Interviewer: How does a binder cover a surface where oily side chains lie among polar groups, with arginines and a glutamate around the edge? That is the problem at this site on bacterial ACP S-malonyltransferase.

The target sequence is: MKGILADNDVQGILTALVSIWLSETWRDLWIELNCSLETFPSLDLPRNASDAVVWEACQNHQIVLITGNRNAESPESLEATIRSLNRPDSLPVFTFSNPKRVLKDRGYANLVAERLLDYLMSVQDYRGTGRIYVP

The starting minibinder is: QNKSLKDLIYDFLFEVVAAIFRGGDFDMEYYKEEPKEIIKVGGSDKEKSEIIKILEQYKDYNYDLFYDDDYDYDFGYFYEILVYILELLKNQ

Backbone model:
């Protein structure tokens, strides 16, 4: 895994989680992970790219895609992409179970930060699973 | 609580991001006051250099998010706070 990409609707949430990962508790693990923070421009993706295009670009660059809650999005298009294209060596997609709570509840944000960092540290164990909900 | 300069900065940045992205108006002038007090904690030249390096990378990431044609002024506010903190640290 080279890095991570936040989908459009969770870029603020990922930004907040990075500030937690830079704290004394997580800083050494975050630095050791050596994870790049990618953007749509850095991957040469238009902001309106389809779920399939984004997912495939992430796989081709060895980038983990991070997405928001399925109820607020069109999960069928991402679900359909994963169902048809996911391979045993594919990187998982991480989806926030409750993205709106992250910025309103520091305790919840700390839990999400811990669990996502742990998933990223162990990401090779989750290749092929498709989608994992965080925390 | 006797936090290091690094931890004070990163805790503050979380609170700024949360304030910006949870909705409502963002008071830039209010949030520029706390960094002035935080930098008075001080640190070694090595510690300050490490913080500056990390914040420059964080600033560049947020510039890419802000500059994207999505017109998301929220990342612009956060970018401005990061630039301000960097100026305070470099002028110490």

Designer: It has to bury the oily parts without leaving polar groups stranded. Every structure and outcome here is a computed prediction, untested by experiment.

Interviewer: The first candidate makes two mutations in the binder's first helix, K6D and F14W. What happens?

Designer: K6 lies against the target's like-charged R27, and F14 rests on target A16, I20, R106 and A109. Computed binding holds level, so the start remains the running best. D6 forms a salt bridge with R27 but sits near target E24, perhaps trading one repulsion for another. W14 keeps the old contacts and adds target D105.

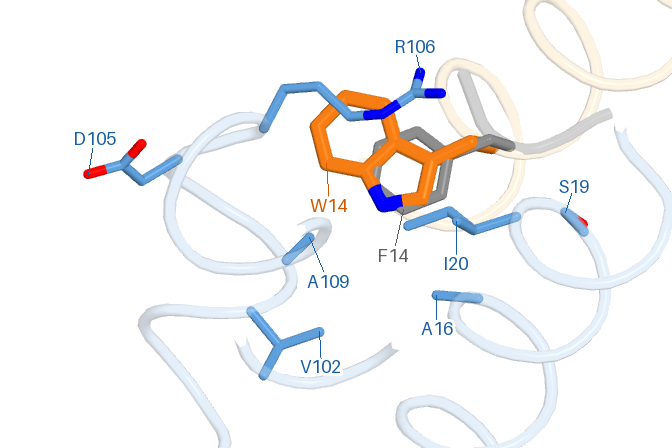
F14W near target A16, I20, D105 and R106, with the old side chain gray, the new one orange and target residues blue. Each close-up shows one of several predicted models, with close polar atoms joined by dashes; a bond that most other predictions lack is treated as absent in the text.

Interviewer: What about F14L, facing that same patch?

Designer: Computed binding drops sharply. The binder can no longer be placed reliably, so there are no new contacts to read. Leucine is hydrophobic too, but may lack the reach and flat face of the ring.

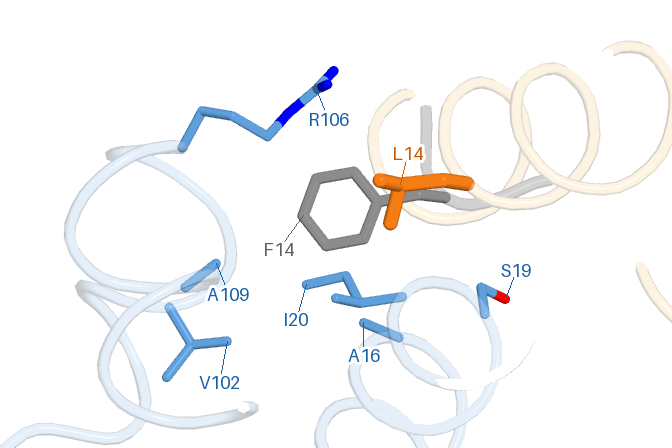
F14L beside target A16, I20, R106 and A109.

Interviewer: And Y61H, in the third helix?

Designer: Y61 leans on target L37 and T39. The calculation disfavors the mutation. Histidine finds no stable partner, and nearby binder residues D64 and L65 lose their contacts. The smaller, more polar ring probably covers this spot less well.

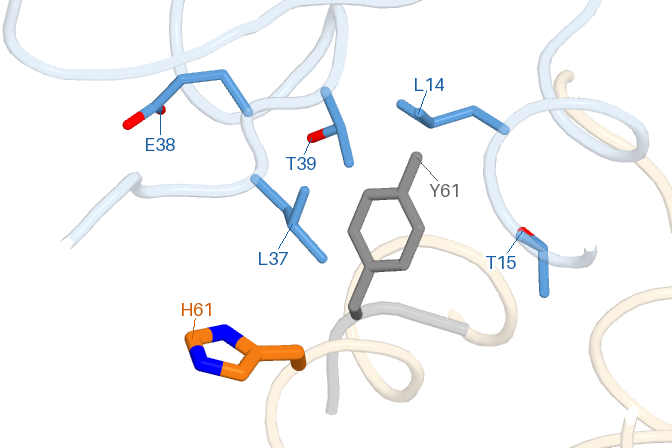
Y61H with target L37, E38 and T39.

Interviewer: How does Y10D fare in the first helix?

Designer: Y10 covers target L22. This candidate is strongly disfavored, and no dependable bound arrangement emerges. Placing a carboxylate against leucine would plausibly cost hydration while giving little packing in return.

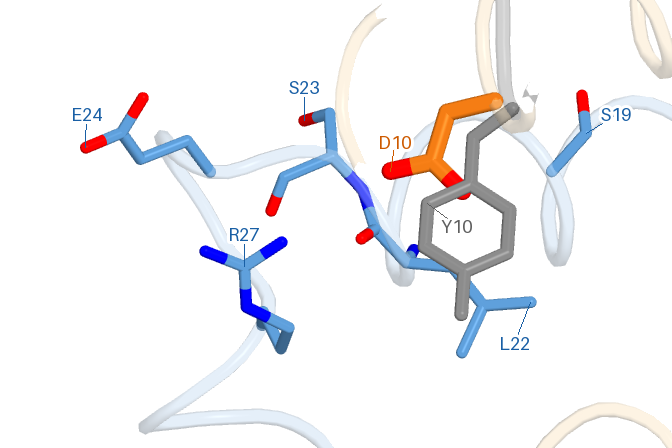
Y10D near target L22, S23 and E24.

Interviewer: What does D70Y do?

Designer: D70 sits in a binder loop without a lasting target contact. Computed binding is about the same, and the start is still the running best. Tyrosine reaches target R47, but that peripheral contact seems to add little.

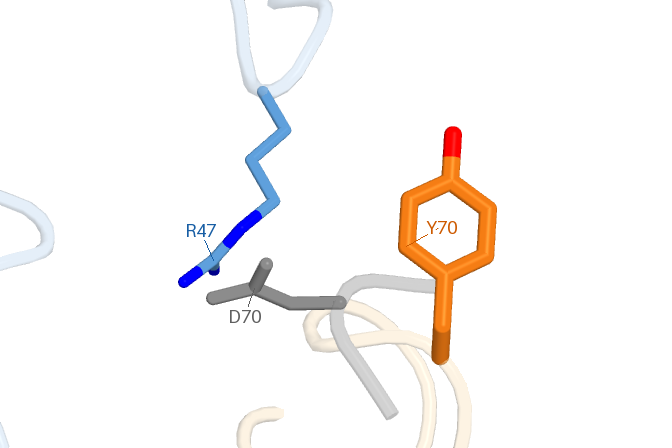
D70Y beside target R47.

Interviewer: Suppose Y10N and D11R come together.

Designer: Y10 touches target L22, while D11 makes a salt bridge with target R106. Computed binding goes down. N10 still touches L22 and hydrogen-bonds to its backbone, while R11 puts positive charge beside R106. The lost ring, the repulsion or both could be responsible.

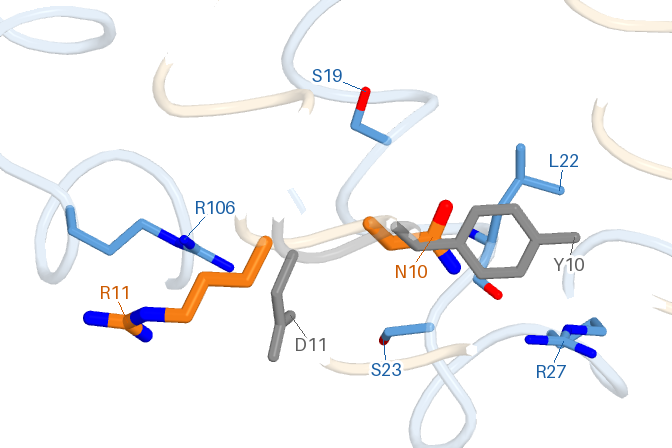
Y10N and D11R with target L22 and R106.

Interviewer: What about D69N, in the third helix?

Designer: D69 only grazes target R47. Computed binding goes up by a large margin, making this the running best. N69 hydrogen-bonds to target Q11, and binder D68 exchanges its salt bridge with R47 for a backbone hydrogen bond. Position 69 lies between aspartates, so relieving crowded negative charge may matter as much as the new bond.

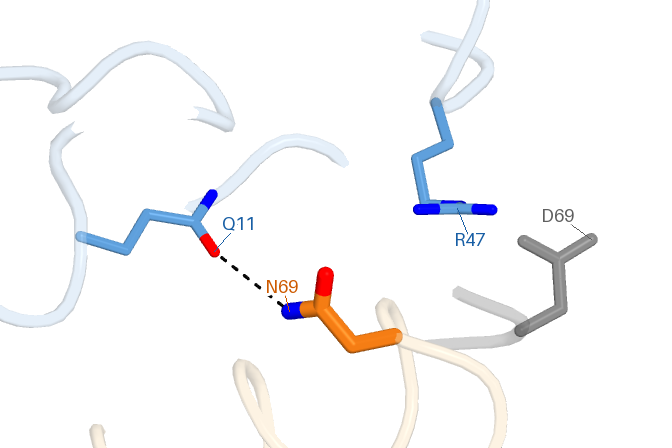
D69N near target Q11 and R47, with the old binder laid onto the new pose.

Interviewer: With N69 in place, what does K6Q do?

Designer: K6 still presses against the positive target R27. The calculation favors the mutation, and it joins the running best. Glutamine preserves the packing and adds a hydrogen bond to R27. Being neutral, it presumably escapes both the repulsion lysine meets there and the one aspartate meets at target E24.

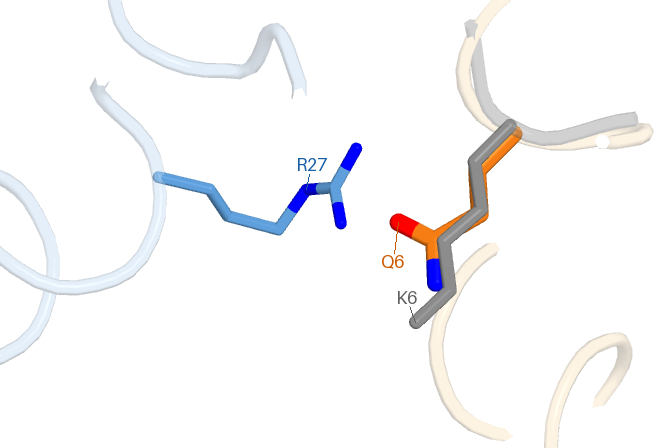
K6Q beside target R27.

Interviewer: How about Y61L with F75I?

Designer: Y61 contacts target L37 and T39, and F75, in the fourth helix, contacts target Q11. Computed binding falls steeply. L61 keeps only L37, I75 has no settled contact, and binder N69 loses its bond to Q11. The smaller side chains may leave this region poorly supported, though the loss cannot be divided between them.

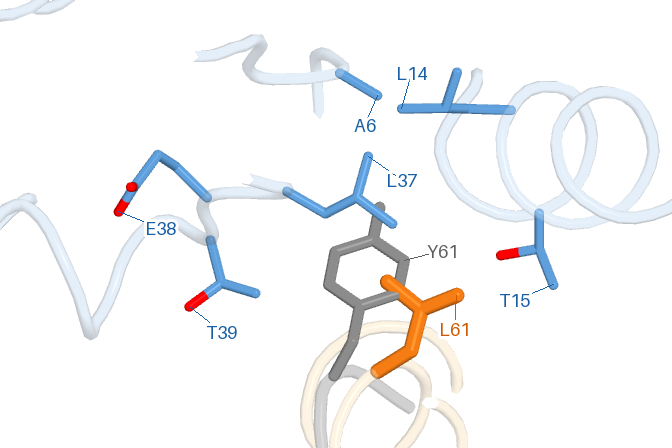
Y61L with target L37, E38 and T39.

Interviewer: And V17A with Y67K?

Designer: V17, in the first helix, meets target T15 and A16, while Y67, in the third, has no regular target partner. Computed binding goes up, and both mutations are carried forward. A17 touches only A16, and K67 stays off the target. Binder F21 and N62 now reach T15, and binder R22 reaches target L103. Alanine may let the helices settle closer, but an indirect effect of K67 is also possible.

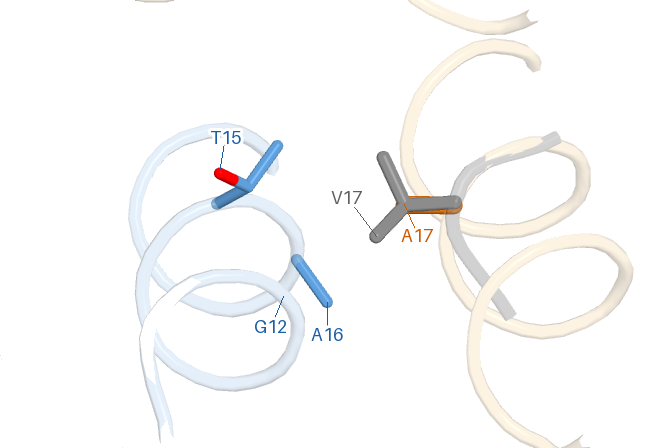
V17A near target G12, T15 and A16.

Interviewer: What comes of Y58W in the third helix?

Designer: Y58 lies across target T15, V18 and L22, hydrogen-bonding to the T15 backbone and to target S19. The calculation shows no real preference, so tyrosine stays. Tryptophan packs against all of these without the hydrogen bonds, and its broader surface may make up the difference.

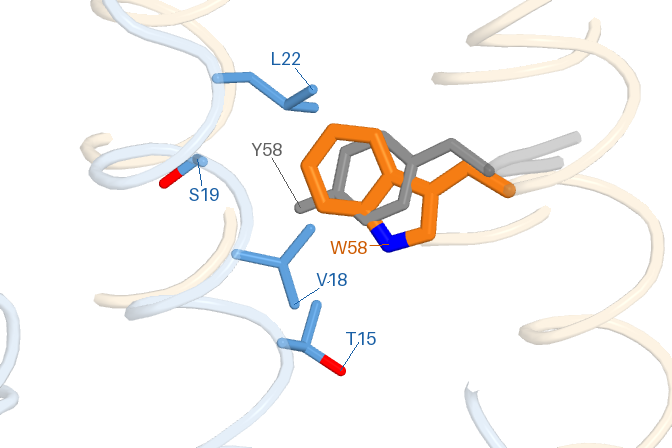
Y58W against target T15, V18, S19 and L22.

Interviewer: What about N69S?

Designer: In the running best, N69 hydrogen-bonds to target Q11 and R47. Computed binding hardly moves, and N69 is kept. Serine merely brushes R47, which suggests that the gain from D69N owes more to removing the charge than to those particular bonds.

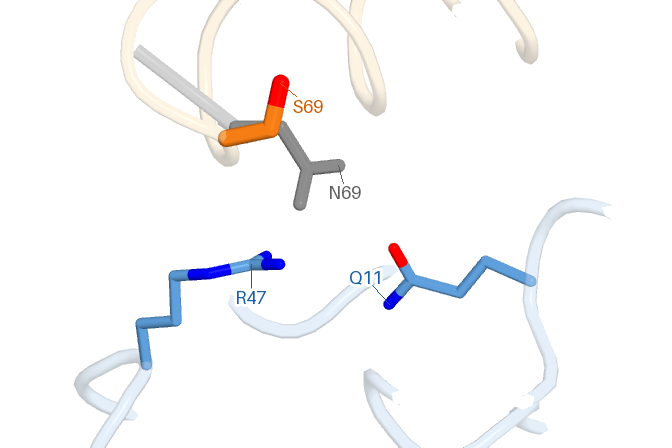
N69S with target Q11 and R47.

Interviewer: How do F14Y and I54V fare together?

Designer: F14 occupies the patch around target I20, and I54, in the third helix, touches target L22. The result is about even, leaving the running best unchanged. Both replacements retain their packing, and Y14 hydrogen-bonds to the backbone of target V102. Contacts lost elsewhere, at target T15 and R47, may offset that.

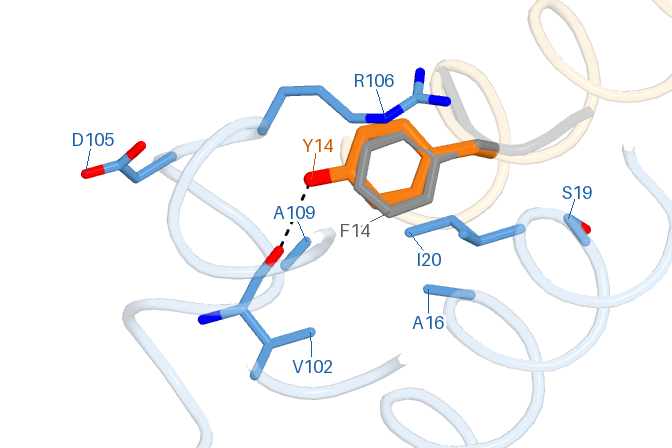
F14Y among target A16, I20, V102 and R106.

Interviewer: And R22K in the binder's first helix?

Designer: R22 rests against target L103. Computed binding is essentially unchanged, so arginine remains. Lysine scarcely reaches L103, implying that this contact contributes little.

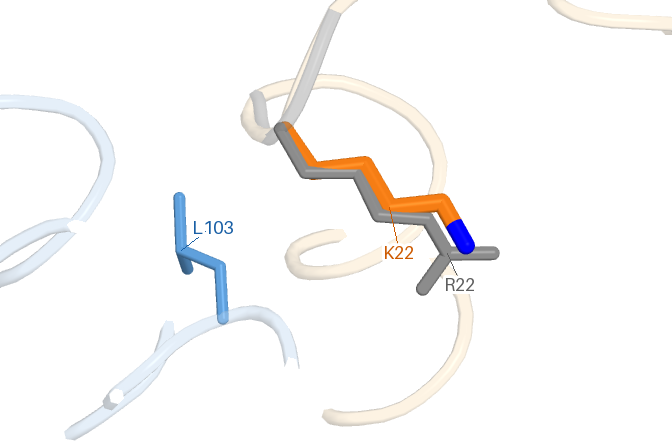
R22K beside target L103.

Interviewer: What does N69Y do?

Designer: It replaces the amide that bonds to target Q11 and R47, and the calculation disfavors it. Tyrosine hydrogen-bonds to target N8 and Q11 and lies against R47, but binder D68 loses its packing and salt bridge with R47, which the running best has. Binder N62 also loses its bond to target T15. The bulky ring seems to gain contacts at its neighbors' expense.

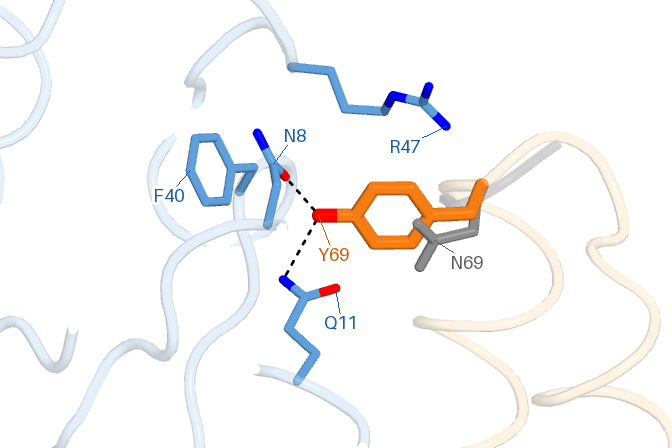
N69Y near target N8, Q11 and R47.

Interviewer: How about D11N?

Designer: D11 pairs its charge with target R106. Computed binding stays level, and D11 is retained. Asparagine hydrogen-bonds to the same arginine, so a neutral polar partner appears sufficient.

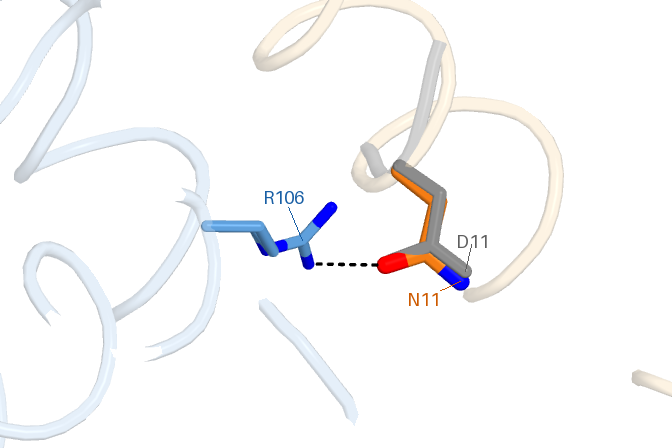
D11N beside target R106.

Interviewer: And F78Y, in the fourth helix?

Designer: F78 sits on target T15. The mutation is neither favored nor disfavored, and is not kept. The added hydroxyl bonds to target S19, while binder Y58 loses its own bond to S19 and some packing. It looks like an exchange of partners with no net gain.

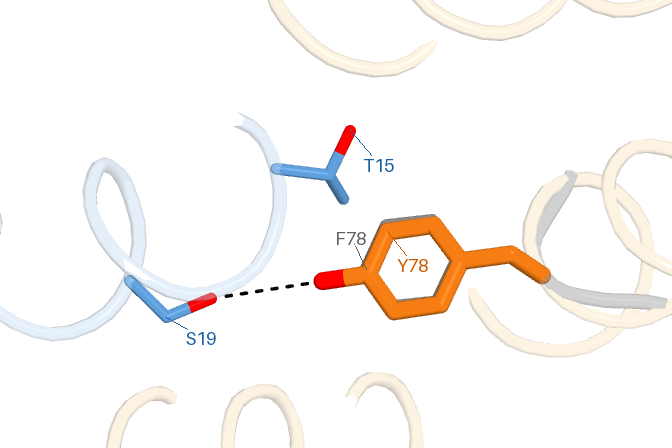
F78Y with target T15 and S19.

Interviewer: What happens with F14M?

Designer: F14 spans target A16, I20, R106 and A109. With methionine, computed binding goes down. Only I20 and R106 remain in contact, suggesting that a flexible chain covers this patch less fully than an aromatic ring.

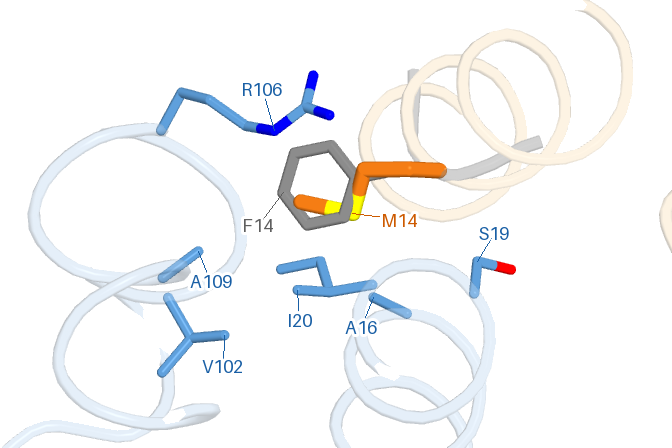
F14M among target A16, I20, R106 and A109.

Interviewer: And F14E together with A17V?

Designer: F14 covers that same patch, and A17 touches target A16. The pair is disfavored. E14 contacts target S19 and I20, V17 regains target T15, and the first helix loses polar links to target E24, R27 and R106. A charge on a largely hydrophobic patch is a likely cost, although restoring valine may contribute.

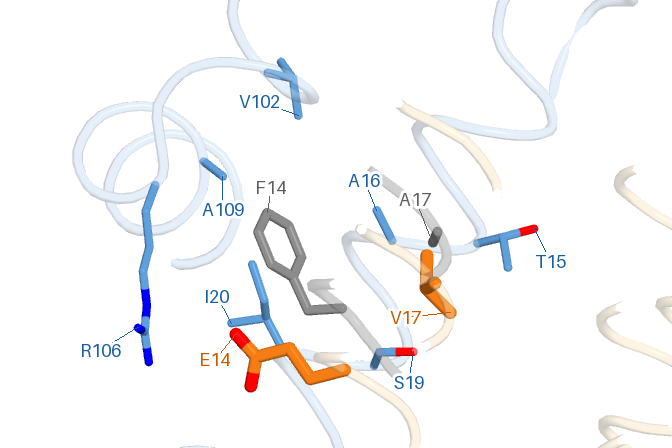
F14E and A17V near target T15, A16, I20 and R106.

Interviewer: Which design is best overall?

Designer: The one carrying K6Q, V17A, Y67K and D69N. Its computed binding is far above that of the start, and its interface is predicted with confidence.

Its sequence is: QNKSLQDLIYDFLFEVAAAIFRGGDFDMEYYKEEPKEIIKVGGSDKEKSEIIKILEQYKDYNYDLFKDNDYDYDFGYFYEILVYILELLKNQ

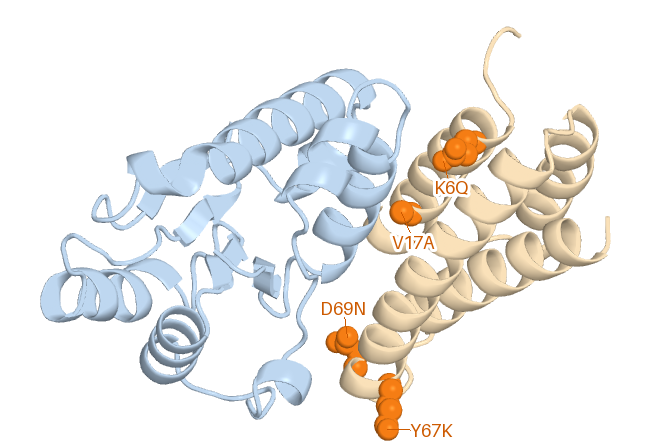
The whole final complex, with the target pale blue, the binder pale orange and side chains that differ from the start as orange spheres.

Interviewer: So what does this target want from a binder?

Designer: The predictions favor aromatic rings on its hydrophobic patches: binder position 14 over target A16, I20 and A109, Y10 on target L22, and Y61 on target L37 and T39. Tyrosine and tryptophan appear tolerated at 14, each alongside another mutation, and either serves at binder position 58.

Near the target's arginines, they favor neutral polar side chains: glutamine at binder position 6, and a compact asparagine or serine at 69. Binder position 11 can meet target R106 with aspartate or asparagine. Alanine at 17 is favored in combination with lysine at 67.

They argue against nonaromatic replacements at binder position 14, shrinking the side chain at 61, an acid at 10 or 69, bulk at 69, and probably positive charge facing target R27 or R106. An added contact often brings no predicted gain when a neighbor loses one in return.